The target was an SHSP domain-containing protein.

Target sequence: MLAEGDKQLDASVVDLGPPADWVKIRVRETKDCFEVYALVPGLLREEVQVQSDPAGRVVITGQPEQLDNPWGITPFKKVVNLPARIDPLQTSAVVSLHGRLFVRVPFEQ

Starting binder sequence: GNNGGSGRVRIRQVSDEESERNHGTTLEEDRKESLKILAERVELRAKSIDEARELGRLAVKEIKPELLAKDPKKFNKIVEDIVKRVEEKRRQQ

Computed backbone of the complex, before any changes:
Amino acid sequence: MLAEGDKQLDASVVDLGPPADWVKIRVRETKDCFEVYALVPGLLREEVQVQSDPAGRVVITGQPEQLDNPWGITPFKKVVNLPARIDPLQTSAVVSLHGRLFVRVPFEQ
Amino acid sequence: GNNGGSGRVRIRQVSDEESERNHGTTLEEDRKESLKILAERVELRAKSIDEARELGRLAVKEIKPELLAKDPKKFNKIVEDIVKRVEEKRRQQ
């Protein structure tokens, strides 16, 4: 369902290091937070890391345990630059078993 | 700014049902996109049509783990659609 809060942003997303174009990232803004959606099929929770900082940077890192995995996935680091300051202490993330990553990024108080 | 000034975010693993409630898209839309992602990886890696079929089966099992048991005809159709794309790509080369 497309809810009223389904407002996509054209946030800057860049790779630090080798490109990982297969990682699909969408960013949405609500009235009180940014929402970052990433699809990382083939990666487990322990193979993904998320970091944020007050300047609005959200970094998603993927590190497959086995480099000979069926998908040929190699390590990647995606930097999502959000257009406002955020609260890293309140930033939260969940991931499903099938690589649906959701990061909720509240605005700076 | 980098890791020195940033906060590491704790990632909780959640069920598909809870994941659907947390995302701004439906689970079905995300499964379609994820399957497209893995299908493109199959296209890049497969060295034969047999390997494309094997990797395609793995991709569908990864994204839709119950499908083979529930509807094997639909499972096979999706796999053969992936194989067809690999065949088309190899013809263009």

All structures and outcomes described here were predicted by computation, and none was measured.

The first round made the binder mutation Arg45His, which was predicted to be tolerated. From the binder's second helix, arginine had hydrogen-bonded to the backbone of target Pro70 and lain against Pro70, Trp71 and Gly72. The shorter histidine still met Trp71 and Gly72 but lost the hydrogen bond, which therefore seemed to contribute little. With no gain, the starting sequence remained the working design.

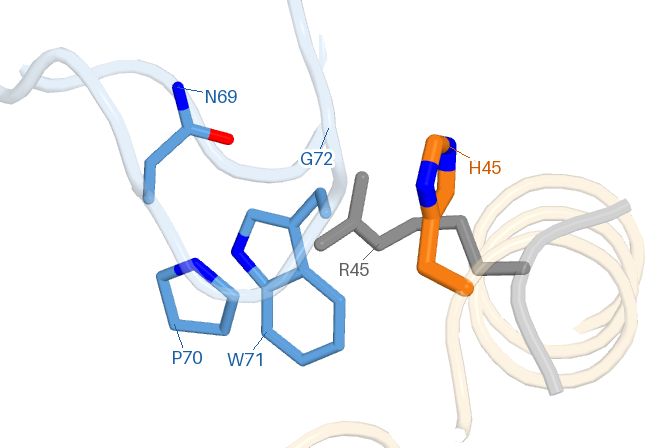
Arg45His, with the old side chain in gray, the new one in orange, and target Asn69, Pro70, Trp71 and Gly72 in blue. Here and below, any dashes link polar atoms that lie close in one sampled model; the text counts only contacts that most of the models share.

Glu62Asp, in the binder's third helix, scored level with the working design in round two. Glu62 had made a backbone hydrogen bond with target His98, whereas aspartate only grazed His98 and Gly42. This link also appeared dispensable, and the mutation was not kept.

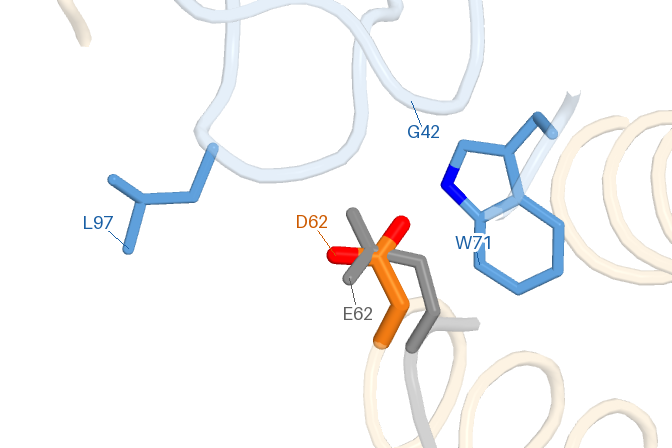
Glu62Asp, shown with target Gly42, Trp71 and Leu97.

Round three tried Arg8Tyr, and predicted binding was essentially unchanged. In the loop before the binder's strand, arginine had only brushed target Gln49, Val50 and Gln51. Tyrosine settled against both glutamines, as a broad aromatic ring readily can, but added contact does not always bring an advantage. Arg8 stayed.

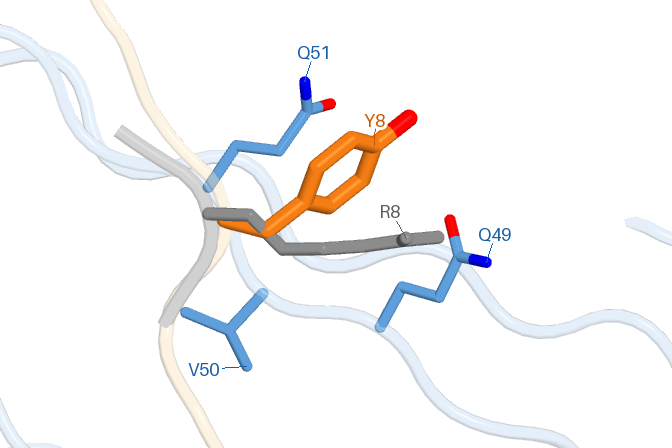
Arg8Tyr beside target Gln49, Val50 and Gln51.

In round four, Asn3Thr was predicted to be neutral and was set aside. Near the binder's amino terminus, asparagine had no consistent partner on the target, and threonine made only glancing contact with target Leu89. Neither small polar residue had much part in the interface.

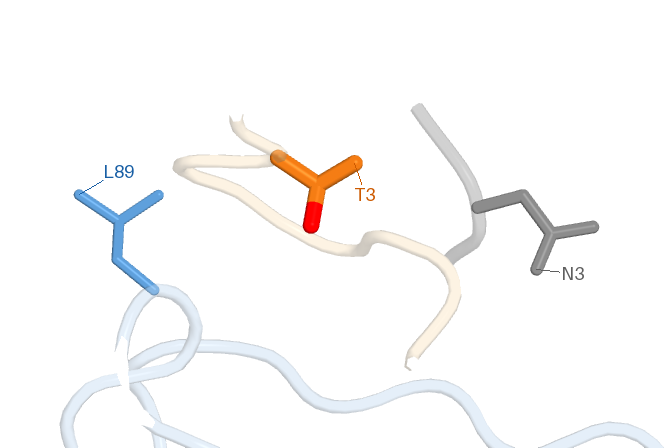
Asn3Thr near target Leu89, with the old binder superimposed on the new pose.

The fifth round, Glu33Lys, scored neither above nor below the working design. The glutamate, in the binder's second helix, had rested against target Lys24 and Leu39. Lysine kept the Leu39 contact while bringing a positive charge near target Arg26. Since even a reversal made little difference, charge at this position probably mattered little. Glu33 was retained.

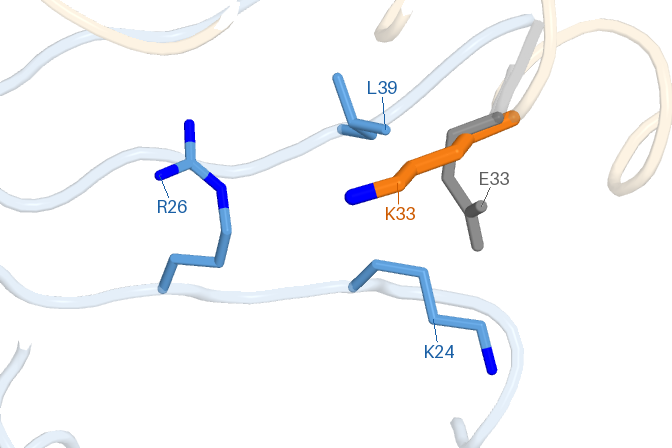
Glu33Lys with target Lys24, Arg26 and Leu39.

Round six combined Asp30Glu with Leu55Val, and the pair was predicted to destabilize the complex severely. Asp30, in the binder's second helix, had formed salt bridges with target Arg26 and Arg100 while touching Leu39. Glutamate carried the same charge on a longer arm, yet lost these bridges and merely leaned on Arg100. In the third helix, Leu55 had skimmed target Pro70 and Trp71, and valine sat against Pro70.

Elsewhere, binder Leu27 lost contact with target Arg100, and binder Arg45 with target Pro70. The broken salt bridges offered a plausible explanation, but this round could not divide the blame between the mutations. Both were discarded.

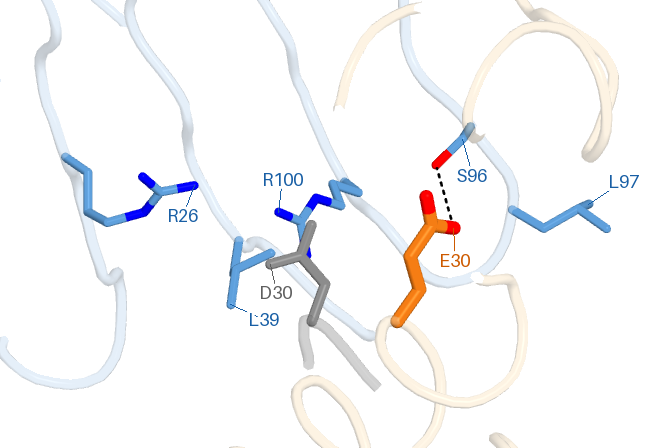
Asp30Glu among target Arg26, Leu39, Ser96, Leu97 and Arg100.

Val14Arg and Glu33Gln came together in round seven and were predicted to be tolerated. On the binder's strand, arginine preserved valine's contact with target Val94 and its backbone hydrogen bond to Val95. Strands pair through main-chain atoms, which may explain why so different a side chain fitted. Binder Gln33, like the glutamate before it, lay against target Lys24 and Leu39. Neither mutation was carried forward.

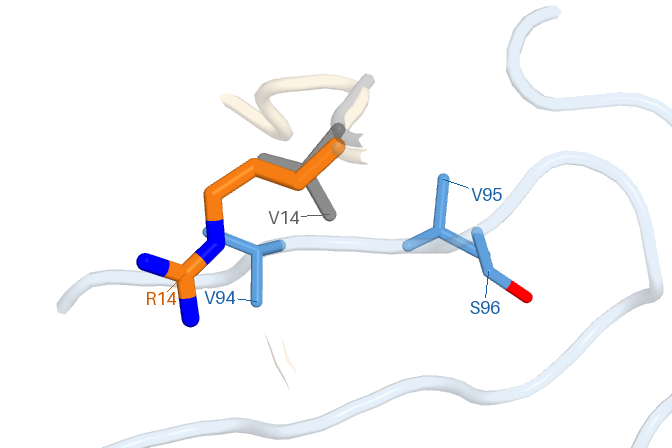
Val14Arg alongside target Val94, Val95 and Ser96.

Round eight tested Asp30Asn alone, which was predicted to diminish binding. Asparagine is close to aspartate in size but has no charge. It still touched target Arg100, but the salt bridges to Arg26 and Arg100 disappeared, as did the Leu39 contact, and binder Leu27 again parted from target Arg100. Read beside round six, this suggested that the target's arginines favored a negative charge, perhaps at aspartate's particular reach. Asp30 stayed.

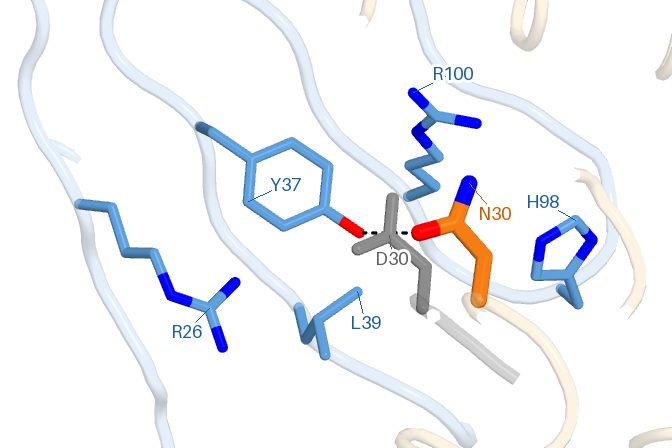
Asp30Asn with target Arg26, Tyr37, Leu39, His98 and Arg100.

In round nine, Thr26Arg was predicted to boost binding. In the loop before the binder's second helix, threonine had scarcely reached target Arg100. The new arginine lay against the target's own Arg26, while binder Asn22 lost its contact with target Phe102. Neighboring positive charges would ordinarily repel, so charge did not readily explain the gain. A longer side chain able to reach target Arg26 may have been what helped. Thr26Arg entered the working design.

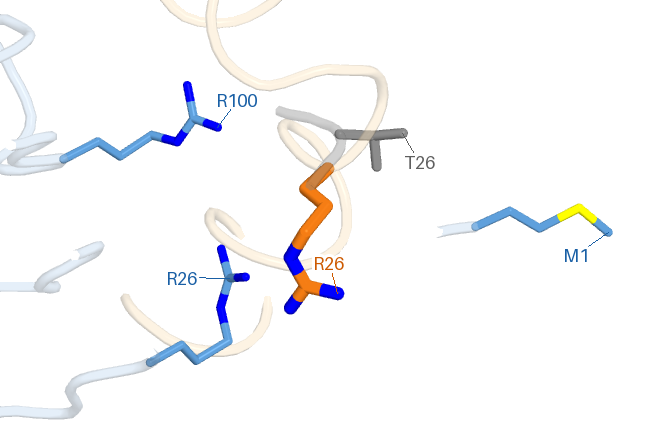
Binder mutation Thr26Arg with target Met1, Arg26 and Arg100.

The tenth round paired Leu27Ala with Lys64Tyr and scored above the new working design. Leu27, early in the binder's second helix, had pressed against target Arg100, which the small alanine hardly touched. Binder position 64, in a loop, had no lasting target contact as either lysine or tyrosine.

The loop before the second helix also changed partners. Binder His23 gained a backbone hydrogen bond with target Arg100 and left target Tyr37, while binder Thr25 gained a backbone hydrogen bond with target Arg26 and a hydrogen bond to Arg28. Removing leucine's bulk might have let this loop settle, but neither mutation was tested alone, so neither could take the credit. Both were carried forward.

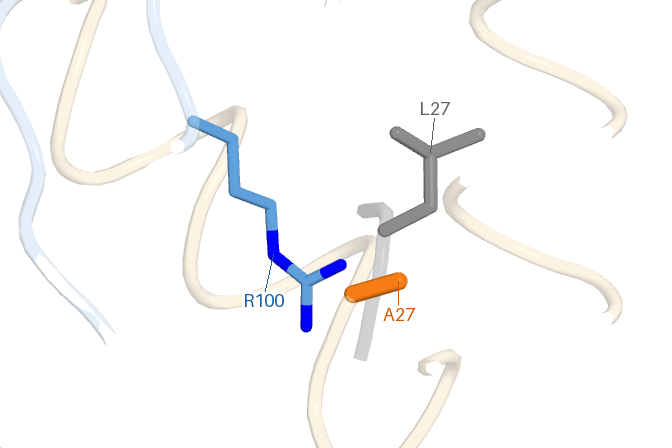
Leu27Ala next to target Arg100.

Arg12Tyr, in round eleven, left predicted binding about where it was. This binder strand position kept its backbone hydrogen bonds with target Ala93 and Val95, although tyrosine lacked arginine's contact with Val94. As at binder position 14, main-chain pairing seemed to count for more than the side chain. The working design kept Arg12.

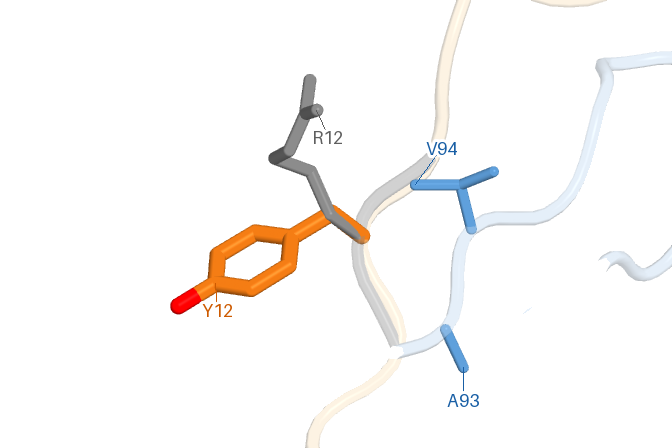
Arg12Tyr beside target Ala93 and Val94.

Round twelve introduced Asp30Glu with Arg45Lys, a combination predicted to be damaging. Glutamate again failed to reproduce aspartate's salt bridges with target Arg26 and Arg100, this time keeping only the Leu39 contact. Lysine stayed against target Pro70 and Trp71, left Gly72, and hydrogen-bonded to the backbone of Asn69 in place of Pro70.

Among other shifts, binder Glu20 gained a salt bridge with target Arg100, while binder His23 and Thr25 lost their recently acquired backbone hydrogen bonds. Because position 45 had already accepted histidine, Asp30Glu was the likelier cause, although it was not isolated. Neither mutation was kept.

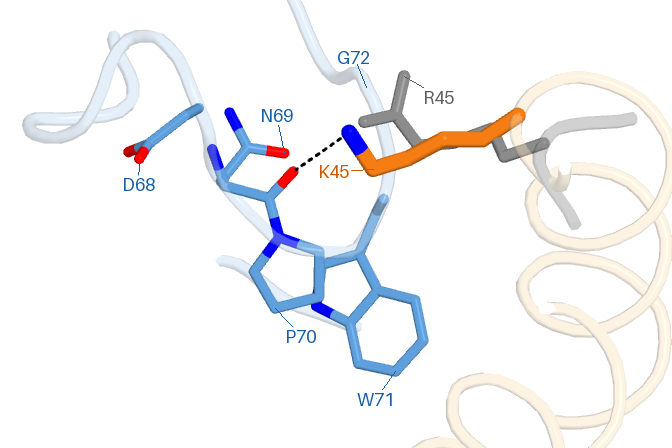
Arg45Lys with target Asp68, Asn69, Pro70, Trp71 and Gly72.

With Ser34Phe, round thirteen scored far below the working design. The small serine in the binder's second helix had sat against target Pro41. Phenylalanine reached Leu39, Val40 and His98 as well, but binder His23 lost its backbone hydrogen bond with target Arg100, and binder Thr25 lost its bonds with target Arg26 and Arg28. The ring was probably too bulky for this spot, gaining local contact at the expense of the fit nearby. Ser34 was retained.

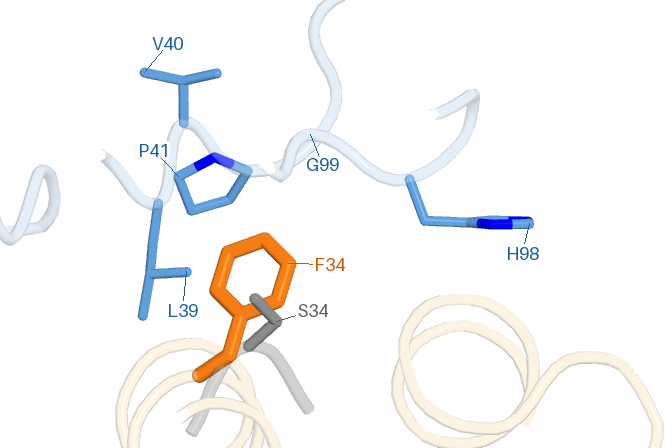
Ser34Phe among target Leu39, Val40, Pro41, His98 and Gly99.

Round fourteen made the binder mutation Arg26Glu, which was predicted to be tolerated, with no net benefit. Arginine had hydrogen-bonded to target Gln8 and rested on target Arg26. Glutamate kept the latter contact and formed salt bridges with target Arg26 and Arg28, while hydrogen bonds elsewhere were both gained and lost. Those trades may have offset the better charge match, or the packing shared by both residues may have mattered more than charge. The binder kept its arginine.

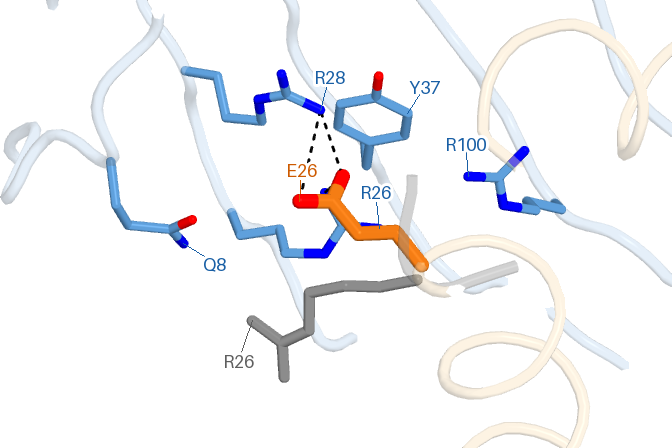
Binder mutation Arg26Glu with target Gln8, Arg26, Arg28, Tyr37 and Arg100.

His23Tyr was predicted to stabilize the complex in round fifteen. In the loop between the binder's first and second helices, histidine had touched target Phe102 and made a backbone hydrogen bond with Arg100. Tyrosine preserved both and also reached Val94, so its larger ring plausibly covered this hydrophobic patch on the target's strands more fully. Binder Asp16 gained a hydrogen bond to the backbone of target His98, and binder Ser19 engaged target Ser96 and Arg100, although binder Ile11 lost contact with target Ala93. The mutation joined the working design.

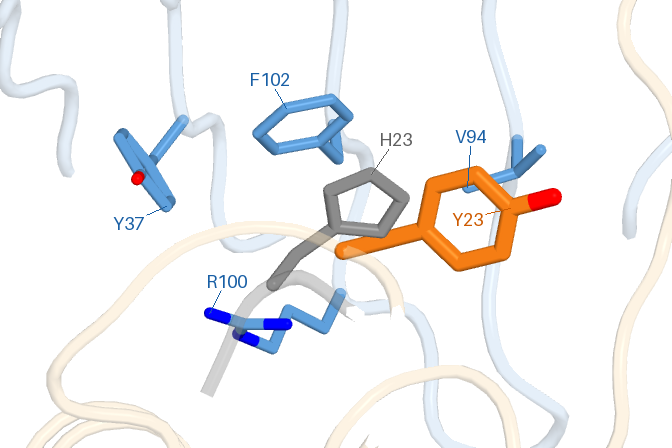
His23Tyr with target Tyr37, Val94, Arg100 and Phe102.

In round sixteen, Ile11Val scored on a par with the working design. From the binder's strand, isoleucine had contacted target Arg45, Val48, Gln49, Val50, Val94, Val95 and Leu101. Valine, one carbon smaller, retained only Val50 and Val95. The contacts did not explain why so much could be lost so cheaply, though both residues are branched, hydrophobic and well suited to strands. Ile11 stayed.

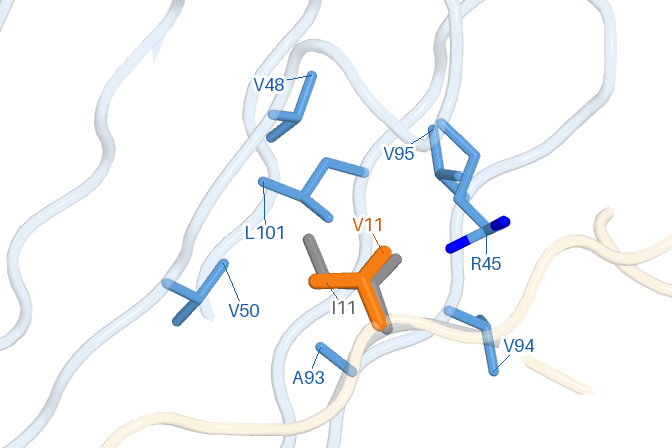
Ile11Val among target Arg45, Val48, Val50, Ala93, Val94, Val95 and Leu101.

Round seventeen brought Leu38Glu, which was predicted to be highly damaging. Leucine, in the binder's second helix, had nestled against target Pro41 and Trp71. The mutant could not be placed reliably on the target, so its contacts could not be interpreted. A reasonable inference was that these nonpolar rings suited a hydrophobic partner and offered a carboxylate little compensation for leaving water. The mutation was dropped.

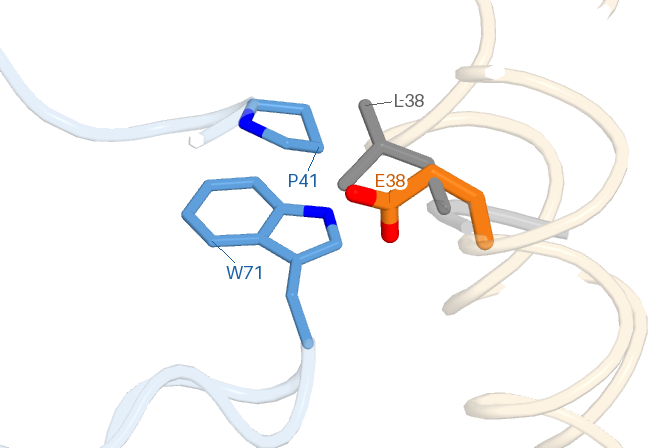
Leu38Glu with target Pro41 and Trp71.

In round eighteen, binder Arg45Val was predicted neither to boost nor to diminish binding. Arginine had hydrogen-bonded to the backbones of target Asn69 and Pro70 and lain along Pro70, Trp71 and Gly72. Valine lost the hydrogen bonds and only skimmed that loop. Like histidine in the first round, it suggested that a residue can look well connected and still contribute little. It was not adopted.

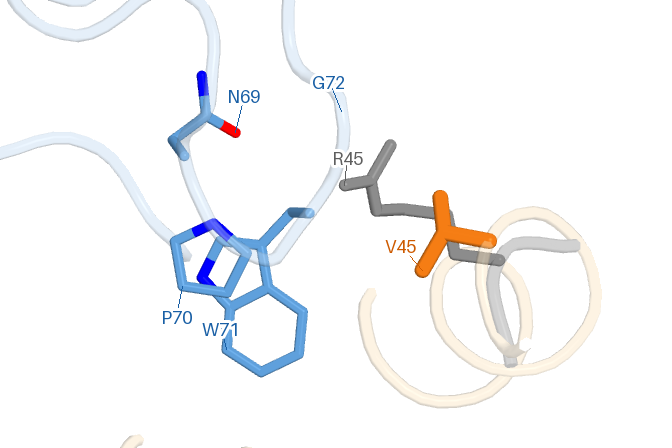
Arg45Val beside target Asn69, Pro70, Trp71 and Gly72.

The best design overall was the working design from round fifteen, carrying His23Tyr, Thr26Arg, Leu27Ala and Lys64Tyr. It scored far above the starting binder, and its interface was predicted with confidence.

Final binder sequence: GNNGGSGRVRIRQVSDEESERNYGTRAEEDRKESLKILAERVELRAKSIDEARELGRLAVKEIYPELLAKDPKKFNKIVEDIVKRVEEKRRQQ

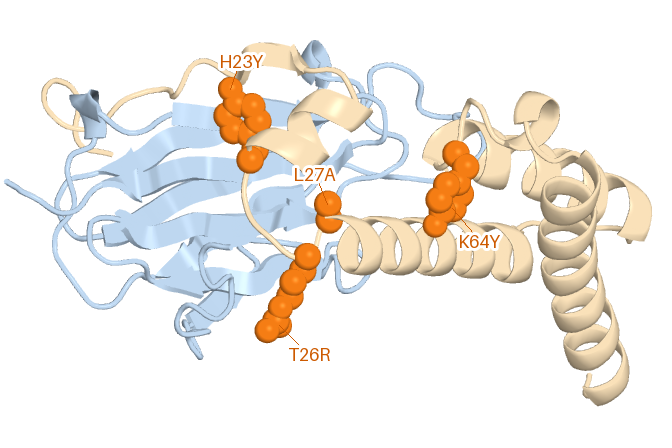
The whole final complex, with the target in pale blue, the binder in pale orange, and side chains that differ from the start as orange spheres.

Taken together, the predictions favored a binder that paired a strand with the target's strands and laid a helix across the surface from target Arg26 to Trp71. Binder Gly7, Val9, Arg12 and Val14 supplied the backbone pairing, with latitude in the side chains at positions 12 and 14, and either isoleucine or valine served at position 11. In the binder's loop, the predictions preferred tyrosine to histidine at position 23, against target Val94 and Phe102, and appeared to favor a longer side chain of either charge at position 26. Binder Ala27 and Tyr64 were supported only as a pair.

The clearest predicted demands fell on the binder's second helix: aspartate at position 30 to bridge target Arg26 and Arg100, a small residue at position 34 beside target Pro41, and a hydrophobic one at position 38 against target Pro41 and Trp71. Binder Ile37 and Arg41 also lined this surface but were never varied, while substitutions at binder positions 3, 8, 33, 45 and 62 made little difference on their own. The changes to avoid, by these predictions, were removing the charge of binder Asp30 or, probably, lengthening it, crowding position 34 with a large ring, and placing a negative charge at position 38.